Editing a nanobody against leukemia-associated protein 7

The surface this nanobody covers on leukemia-associated protein 7, from Otophysi fishes, is mostly helical. A largely polar stretch near the start of the chain lies beside a later stretch that exposes a methionine and two leucines among charged and polar neighbours, then runs into a loop. Every structure and outcome here is computationally predicted, and no binding was measured.

The target, possibly one domain of the full protein: MGRCFLSHQIDALNILHELQTHKKTRSCDGDGAGQSGVAPVRRCESRRLKTIAERARESCVTRLIDILTRLISVEEDLIKCASQHERSLLRRKDSMDLKNICLRMALGEDASCSDRDLRELRDCLQLIVRNLLASVQDENSLPSTMTRHKLREISNSFPDI

The starting binder: QVQLQESGGGLVQPGGSLRLSCAASGFLSRSDIDSWVRQAPGEGREWVSSINSDGSETYYADSVKGRFTIARDNVKNTLYLLMDSLKSDDTAVYYCARLNSPSFIKSWGQGTQVTVSS

Predicted structure:
């Protein structure tokens, strides 16, 4: 139901989850490998240790996924109570930009997300939250005070990159 | 499991045009996303363009905006990339990919070579 209005955000979230899951299956948690008691997995030469910067970027991806998850939940609440006008406030341009960034991240070089990619993703999410906050600040719309509170908390939770 | 096969690559002079095709076998889900990705020698893969299943939304990397056009023919289950105003920097192996919804697991083609040189 709300999927049509939030298709970009939901696609972006699922793309980012797949990106994160792929990286975790390559993590250094080597004990459970062995796939069935045969030799260690894939003997890629050796498991490369992640740098501090790589770990920070992975943590940043996790945090941005959490933010997008909370944002989708808020947007779903807005759709449930929305008038026709309020539904138009779920603007597709910003959400298309979000999906564009996620496609670039998922289909580009597999080794890492760059700091630039993460800053662009964060800035895009910040813009979406700011636009939603501006559109729901008029109390005469139905979105609850709880919805505005959730958006404010999301706005304050963005990581420095 | 979808299988993808590219064609249409070749040698072209700067300023020229090429049309790439990607034939897909297998069902196209409403939420699948089809894409072109390229890889130049010694470089990582670079996303080029994407299109949603009904063709209503198209996405382009900045490096190709205004020069390349992604399109699809859902009767033939075929993805296209129309490349105009080609530059030497466009020289690469071009792959098509399908991100299979809802998990967006990637399926890749085998690639077609595009070479832009005078």
């Amino acid at each position: 139901m709300g999927r049509c209005f939030l298709s970009h955000q939901i696609d972006a979230l699922n793309i980012l989850h797949e990106l994160q899951t792929h990286k975790k299956t390559r993590s250094c948690d080597g004990d459970g490998a062995g796939q069935s008691g045969v030799a260690p997995v894939r003997r890629c030469e050796s498991r490369r240790l992640k740098t501090i910067a790589e770990r920070a970027r992975e943590s940043c991806v996790t945090r941005l996924i959490d933010i997008l998850t909370r944002l989708i939940s808020v947007e779903e609440d807005l759709i449930k109570c929305a008038s026709q006008h309020e539904r138009s406030l779920l603007r597709r341009k910003d959400s298309m930009d979000l999906k564009n960034i996620c496609l670039r991240m998922a289909l580009g070089e597999d080794a890492s997300c760059s700091d630039r990619d993460l800053r662009e993703l964060r800035d895009c999410l910040q813009l979406i939250v700011r636009n939603l906050l501006a559109s729901v600040q008029d109390e005469n719309s139905l979105p609850s005070t709880m919805t505005r509170h959730k958006l404010r908390e999301i706005s304050n939770s963005f990581p420095d990159i | 499991q979808v299988q993808l096969q590219e064609s249409g690559g070749g040698l072209v002079q700067p300023g020229g045009s090429l049309r790439l095709s990607c034939a897909a076998s297998g069902f196209l889900s409403r939420s699948d996303i089809d894409s072109w990705v390229r890889q130049a020698p010694g470089e990582g893969r670079e996303w080029v363009s994407s299109i949603n299943s009904d063709g209503s939304e198209t996405y382009y990397a900045d490096s190709v905006k205004g020069r390349f056009t992604i399109a699809r023919d859902n009767v033939k289950n075929t993805l296209y990339l129309l490349m105009d105003s080609l530059k030497s920097d466009d020289t690469a192996v071009y792959y098509c990919a399908r991100l299979n919804s809802p998990s967006f697991i990637k399926s890749w083609g085998q690639g077609t070579q595009v070479t832009v040189s005078s």

Numbering is sequential along each chain and follows no antibody scheme. In the starting model, the binder's CDR2 meets target H8, R92 and the helix from M96 to L103, while CDR3 reaches target D11, N14, I15, A106 and L107. Binder I33 in CDR1 lies against target K99 and L103. From the binder's framework, V37, W47 and W108 gather around target L107, and R45 forms a backbone hydrogen bond with target E109. Each design is made from, and compared with, the best one so far, called the parent.

Design 1. Y59->D, in CDR2, has a large negative predicted effect. The parent's tyrosine lies across target M96, K99, N100 and L103, whereas the aspartate version cannot be placed reliably on the target. A short, charged side chain is probably a poor substitute for a broad ring covering methionine and leucine. The starting binder remains the parent.

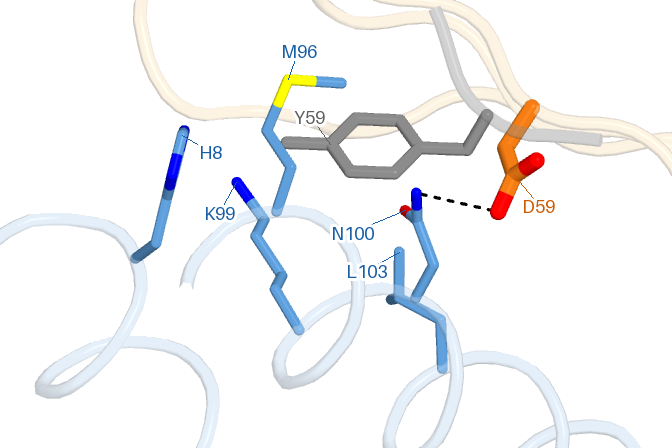
Y59->D beside target M96, K99, N100 and L103, with the old side chain in gray, the new one in orange and target residues in blue. These views use one predicted model apiece and draw its polar contacts as dashes; the text goes by what most predictions agree on, which may be fewer bonds.

Design 2. For E57->S, also in CDR2, the predicted effect is strongly negative. The glutamate forms a salt bridge with target R92, hydrogen-bonds to H8 and rests against H8 and M96. With serine, no dependable complex emerges. Serine has neither the charge nor the reach of glutamate, so it likely cannot link these two parts of the target. The edit is dropped.

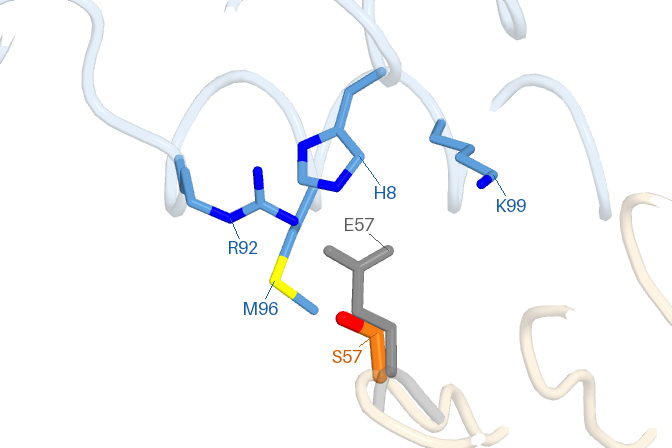
E57->S laid onto the parent's pose, near target H8, R92, M96 and K99.

Design 3. Y59->V gives a negative predicted effect. Of the tyrosine's four target partners, valine keeps only N100. The binder also shifts, and its V37 loses contact with target L107. This suggests that hydrophobic character alone is not enough here, since a small branched side chain cannot span the same length of helix. Y59 stays.

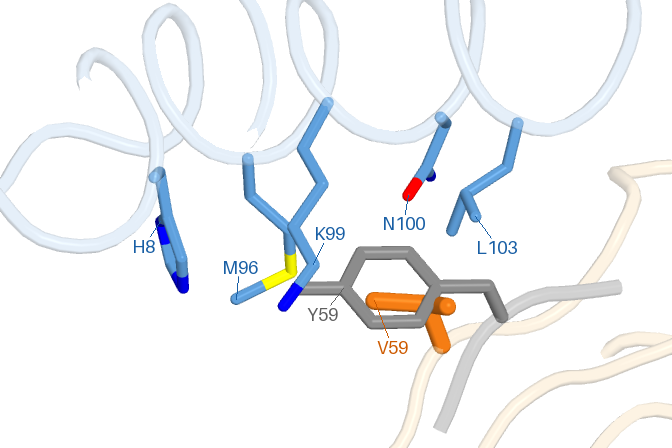
Y59->V with target M96, K99, N100 and L103.

Design 4. P102->R/S103->R/K106->A changes three CDR3 residues, and the predicted effect is sharply negative. In the parent, the P102 backbone hydrogen-bonds to target N14, S103 grazes target N14 and E18, and K106 lies against target A106 and L107. The edited binder has no well-defined placement. Crowding by two adjacent arginines or loss of the lysine's packing could be responsible, but the edits cannot be separated, and none is kept.

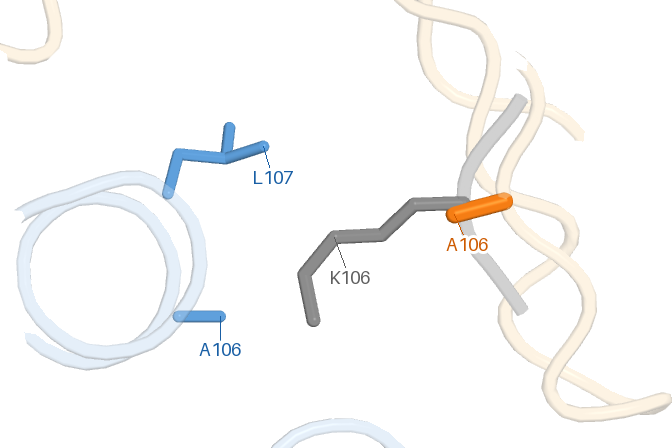
K106->A laid onto the parent's pose, beside target A106 and L107.

Design 5. With F104->H in CDR3, the predicted effect is large and negative. The phenylalanine sits against target D11, N14 and I15, and the histidine version yields no trustworthy arrangement. Histidine keeps a flat ring but is smaller and more polar, which probably suits the nonpolar side chain of target I15 less well. The parent is unchanged.

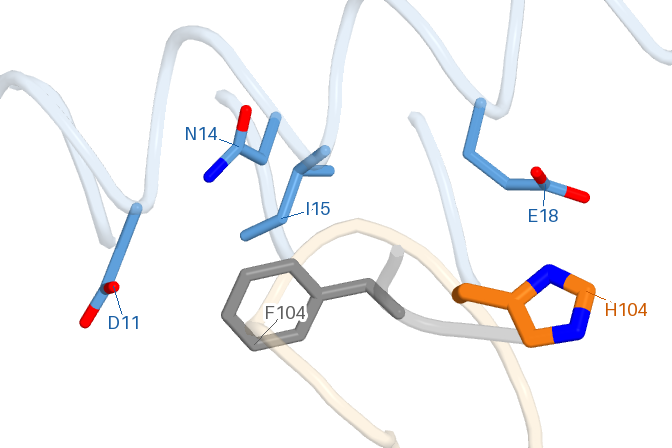
F104->H superimposed on the parent's pose, with target D11, N14, I15 and E18.

Design 6. S31->R, in CDR1, has a large positive predicted effect. The serine only brushes target R3, whereas the arginine forms a salt bridge with target D11. A second salt bridge appears elsewhere, between binder K106 and target E18. The likely explanation is that a long, positively charged side chain can reach and complement an acidic patch that serine leaves unused. This design becomes the parent, and R31 is carried forward.

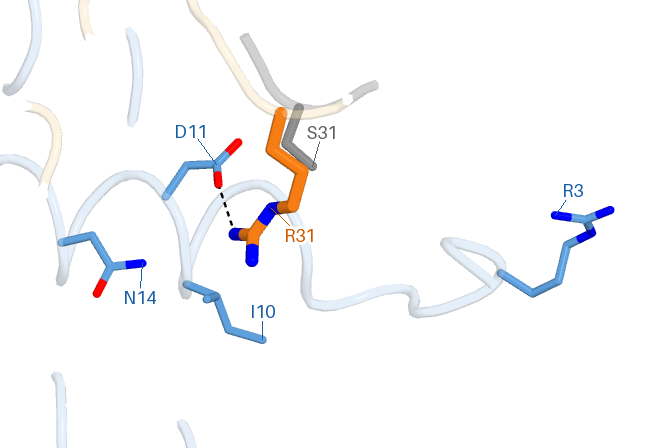
S31->R among target R3, I10, D11 and N14.

Design 7. The predicted effect of P102->V, in CDR3, is strongly negative. The proline makes only glancing contact with target N14 in this parent, yet with valine the binder's position becomes uncertain. Direct contacts do not explain so large a change. Proline restricts the backbone, and it may help shape the loop when flanked, as here, by two serines. Design 6 remains the parent.

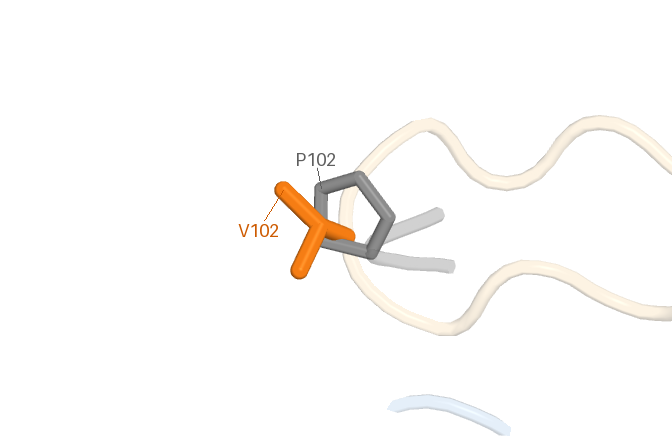
P102->V, with no target residue close enough to be drawn.

Design 8. R30->M/S35->I/Y59->L combines two CDR1 edits with one in CDR2, for a heavily negative predicted effect. Binder R30 has no steady target partner, S35 just reaches target L107, and Y59 covers the target helix from M96 to L103. The variant has no reliable pose. Losing the tyrosine is a plausible cause, given designs 1 and 3, although the CDR1 edits may contribute. All three are discarded.

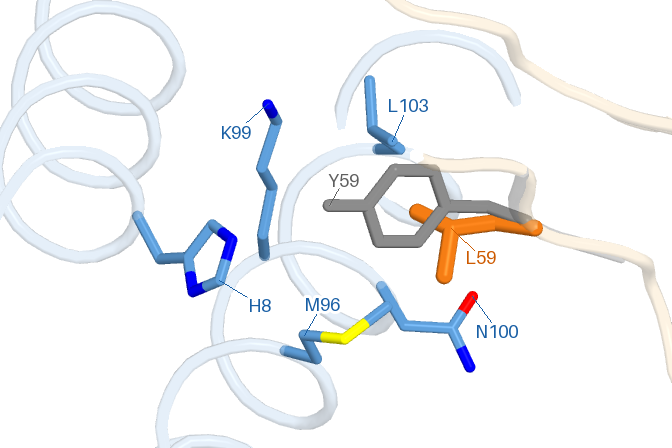
Y59->L laid onto the parent's pose, near target M96, K99, N100 and L103.

Design 9. For S101->L in CDR3, the predicted effect is about neutral. Serine makes no consistent contact, while leucine settles against target D11 and I15. Binder F104 gains contact with target E18 and A106, and binder K106 hydrogen-bonds to the backbone of that same alanine. However, binder I33 loses target L103, and binder V37 and L99 both lose target L107. The gains and losses appear to cancel, and the parent stays as it is.

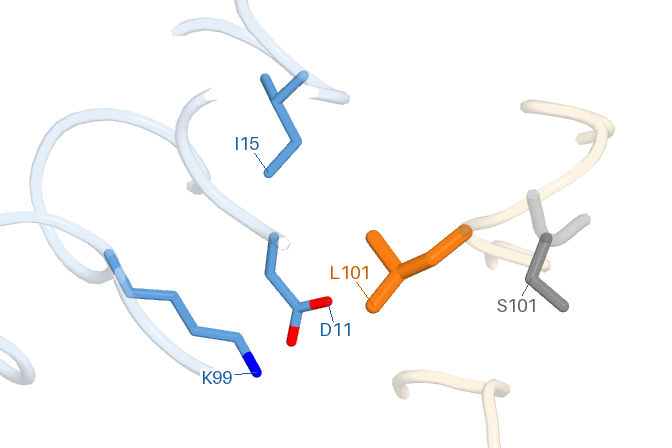
S101->L beside target D11, I15 and K99.

Design 10. S103->T, further along CDR3, is essentially neutral in its predicted effect. Both serine and threonine only skim target N14 and E18. Threonine preserves the hydroxyl and adds a methyl group, which seems to find little to touch or disturb. Design 6 is still the parent.

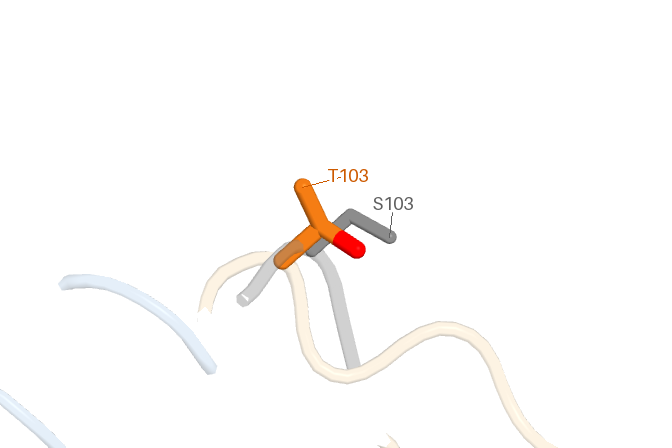
S103->T, with no target residue near enough to appear.

Design 11. S35->A/S50->V/Y59->F, spanning CDR1 and CDR2, produces a large negative predicted effect. Both binder serines lie at the fringe of target L107, S50 also approaches target L103, and Y59 has its usual four partners. No convincing complex is modelled after the edits. Phenylalanine retains the ring, but each substitution removes a hydroxyl, so the loss could arise at the interface or within the nanobody itself. No single edit can be blamed, and none is retained.

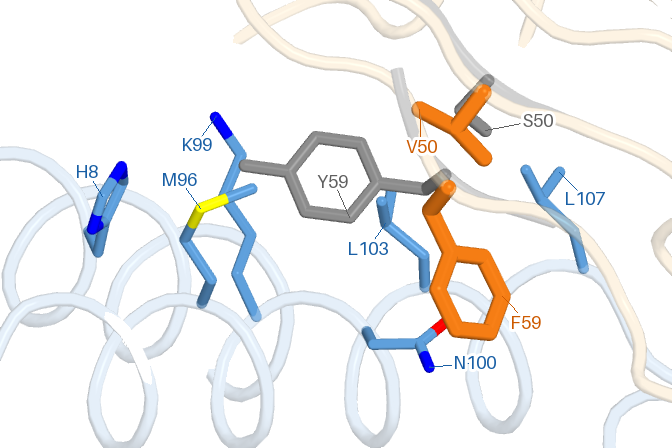
Y59->F and S50->V laid onto the parent's pose, with target M96, K99, N100, L103 and L107.

Design 12. With Y59->R/L99->V/S103->G, in CDR2 and CDR3, the predicted effect is severely negative. In the parent, Y59 covers target M96, K99, N100 and L103, binder L99 touches target L107, and S103 is peripheral. The variant cannot be positioned with confidence. Arginine would bring positive charge near target K99, valine would shorten a hydrophobic contact, and glycine could loosen the loop. Any of these may matter, and the set is dropped.

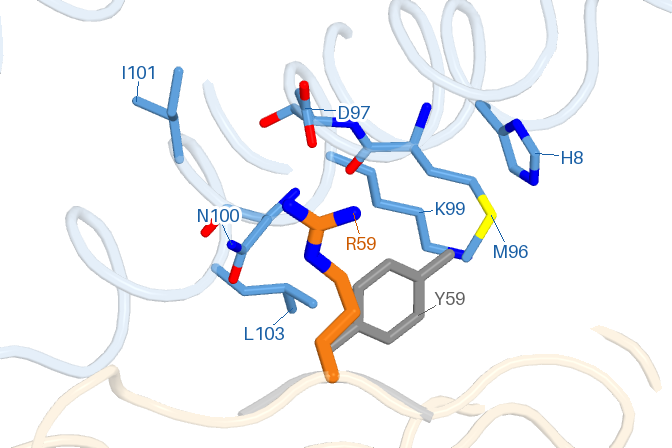
Y59->R superimposed on the parent's pose, near target M96, D97, K99, N100 and L103.

Design 13. I33->N, in CDR1, carries a strongly negative predicted effect. The isoleucine rests against target L103, and with asparagine the model finds no dependable placement. The two side chains are of broadly similar size, so polarity is the likelier problem: an amide needs hydrogen-bond partners that a leucine side chain cannot supply. The binder keeps I33.

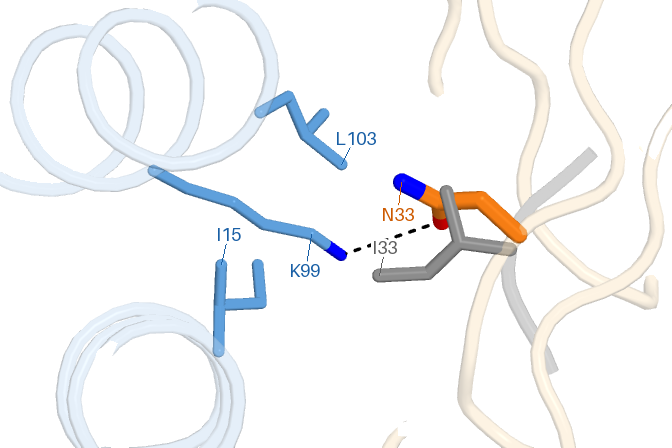
I33->N with target I15, K99 and L103.

Design 14. The predicted effect of K106->F, in CDR3, is negative by a wide margin. The lysine forms a salt bridge with target E18 and lies along target A106 and L107. Phenylalanine touches all three but cannot pair with the charge, and the binder moves. Binder E57 gains a salt bridge with target K99, while binder I33, L99 and F104 lose target L103, L107 and D11, respectively. The rigid ring seems to be accommodated at the expense of packing elsewhere, and it is not kept.

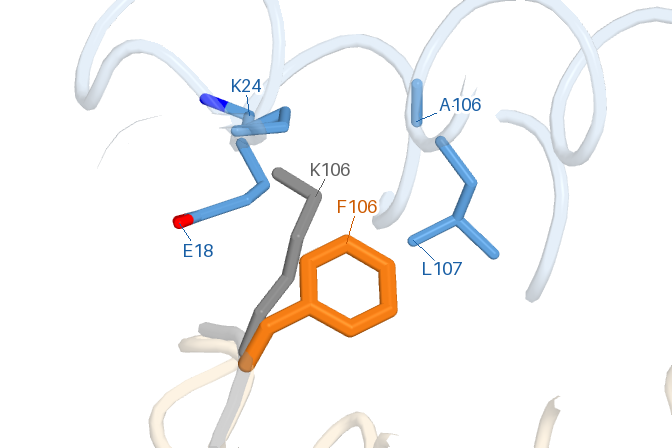
K106->F with the parent laid onto the new pose, beside target E18, K24, A106 and L107.

Design 15. F104->L has a large negative predicted effect. The parent's ring contacts target D11, N14 and I15, while the leucine version has no clear pose. Leucine is hydrophobic but not aromatic, and the histidine of design 5 is aromatic but more polar. Together they suggest that this spot favors a side chain that is large, flat and nonpolar at once. F104 stays.

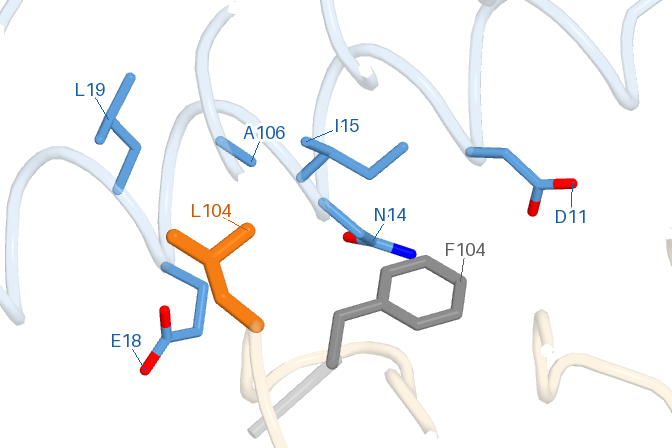
F104->L laid onto the parent's pose, near target D11, N14, I15 and E18.

Design 16. For E57->H/L99->M/F104->R, across CDR2 and CDR3, the predicted effect is sharply negative. In the parent, E57 bonds to target H8 and R92, L99 meets target L107, and F104 covers target D11, N14 and I15. The edited binder's placement is unreliable. Losing both the carboxylate and the phenyl ring fits the earlier single edits, but the methionine's own effect cannot be read from this design. The parent does not change.

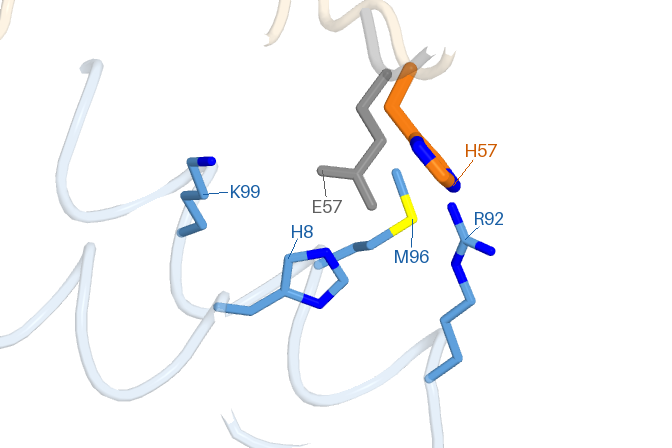
E57->H superimposed on the parent's pose, with target H8, R92, M96 and K99.

Design 17. T58->F, in CDR2, gives a negative predicted effect. Threonine lightly touches target M96, and phenylalanine makes no lasting contact, so the contacts say little about the cause. One possibility is that replacing a strand-favoring threonine unsettles its binder neighbours, E57 and Y59. The edit is not carried forward.

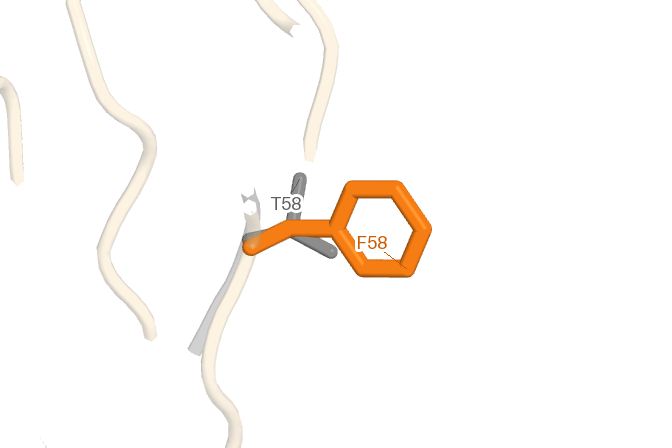
T58->F, with no target residue within drawing range.

Design 18. S101->L/P102->V/S103->T changes three consecutive CDR3 residues, and the predicted effect is positive. L101 rests against target I15 where serine has no steady partner, while V102 and T103 give up their predecessors' faint contacts around target N14. Elsewhere, the backbone of binder Y60 gains a hydrogen bond to target N100, and binder F104 trades target D11 for E18. Binder V37 loses target L107, and binder K106 loses its salt bridge with target E18. Made singly on this same parent, two of these edits are neutral and P102->V is strongly negative. The benefit therefore belongs to the combination, perhaps because the three residues together support a different loop shape. All three are kept.

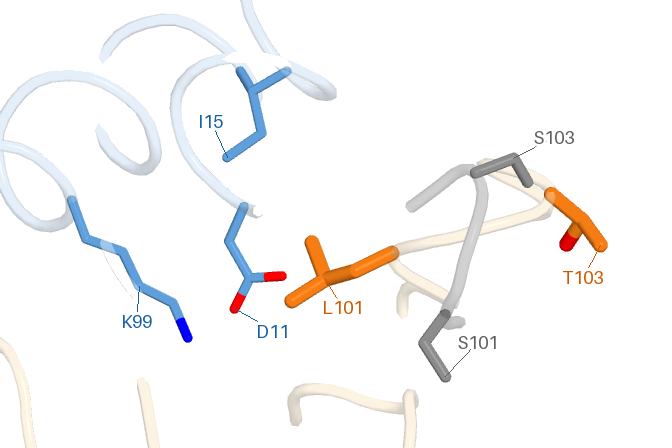
S101->L and S103->T beside target D11, I15 and K99.

Design 18 is the best overall. It carries S31->R/S101->L/P102->V/S103->T, its interface is modelled with confidence, and the predicted effect relative to the starting binder is large and positive.

Its sequence: QVQLQESGGGLVQPGGSLRLSCAASGFLSRRDIDSWVRQAPGEGREWVSSINSDGSETYYADSVKGRFTIARDNVKNTLYLLMDSLKSDDTAVYYCARLNLVTFIKSWGQGTQVTVSS

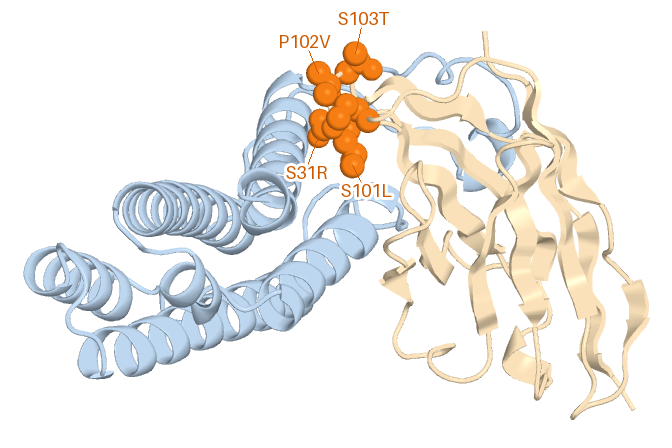
The whole final complex, with the target in pale blue, the binder in pale orange and the side chains that differ from the start as orange spheres.

Against this target, the predictions favor a nonpolar centre with complementary charges around it. On the later target helix, they favor a broad tyrosine at binder position 59, covering target M96 to L103, and a hydrophobic isoleucine at position 33 against target L103. Binder W47 and L99 cover target L107, and the R45 backbone pairs with target E109, though none of these three is tested on its own. On the earlier helix, the preferred residue at binder position 104 is phenylalanine, over target N14 and I15. The favored charges are a glutamate at binder position 57, reaching target H8 and R92, and an arginine at position 31, reaching target D11.

The predictions disfavor shrinking Y59 or F104, making the nonpolar contacts more polar, removing the carboxylate of E57, and placing phenylalanine at binder position 58 or 106. At binder positions 101 to 103, they favor leucine, valine and threonine as a set, and disfavor introducing the valine alone.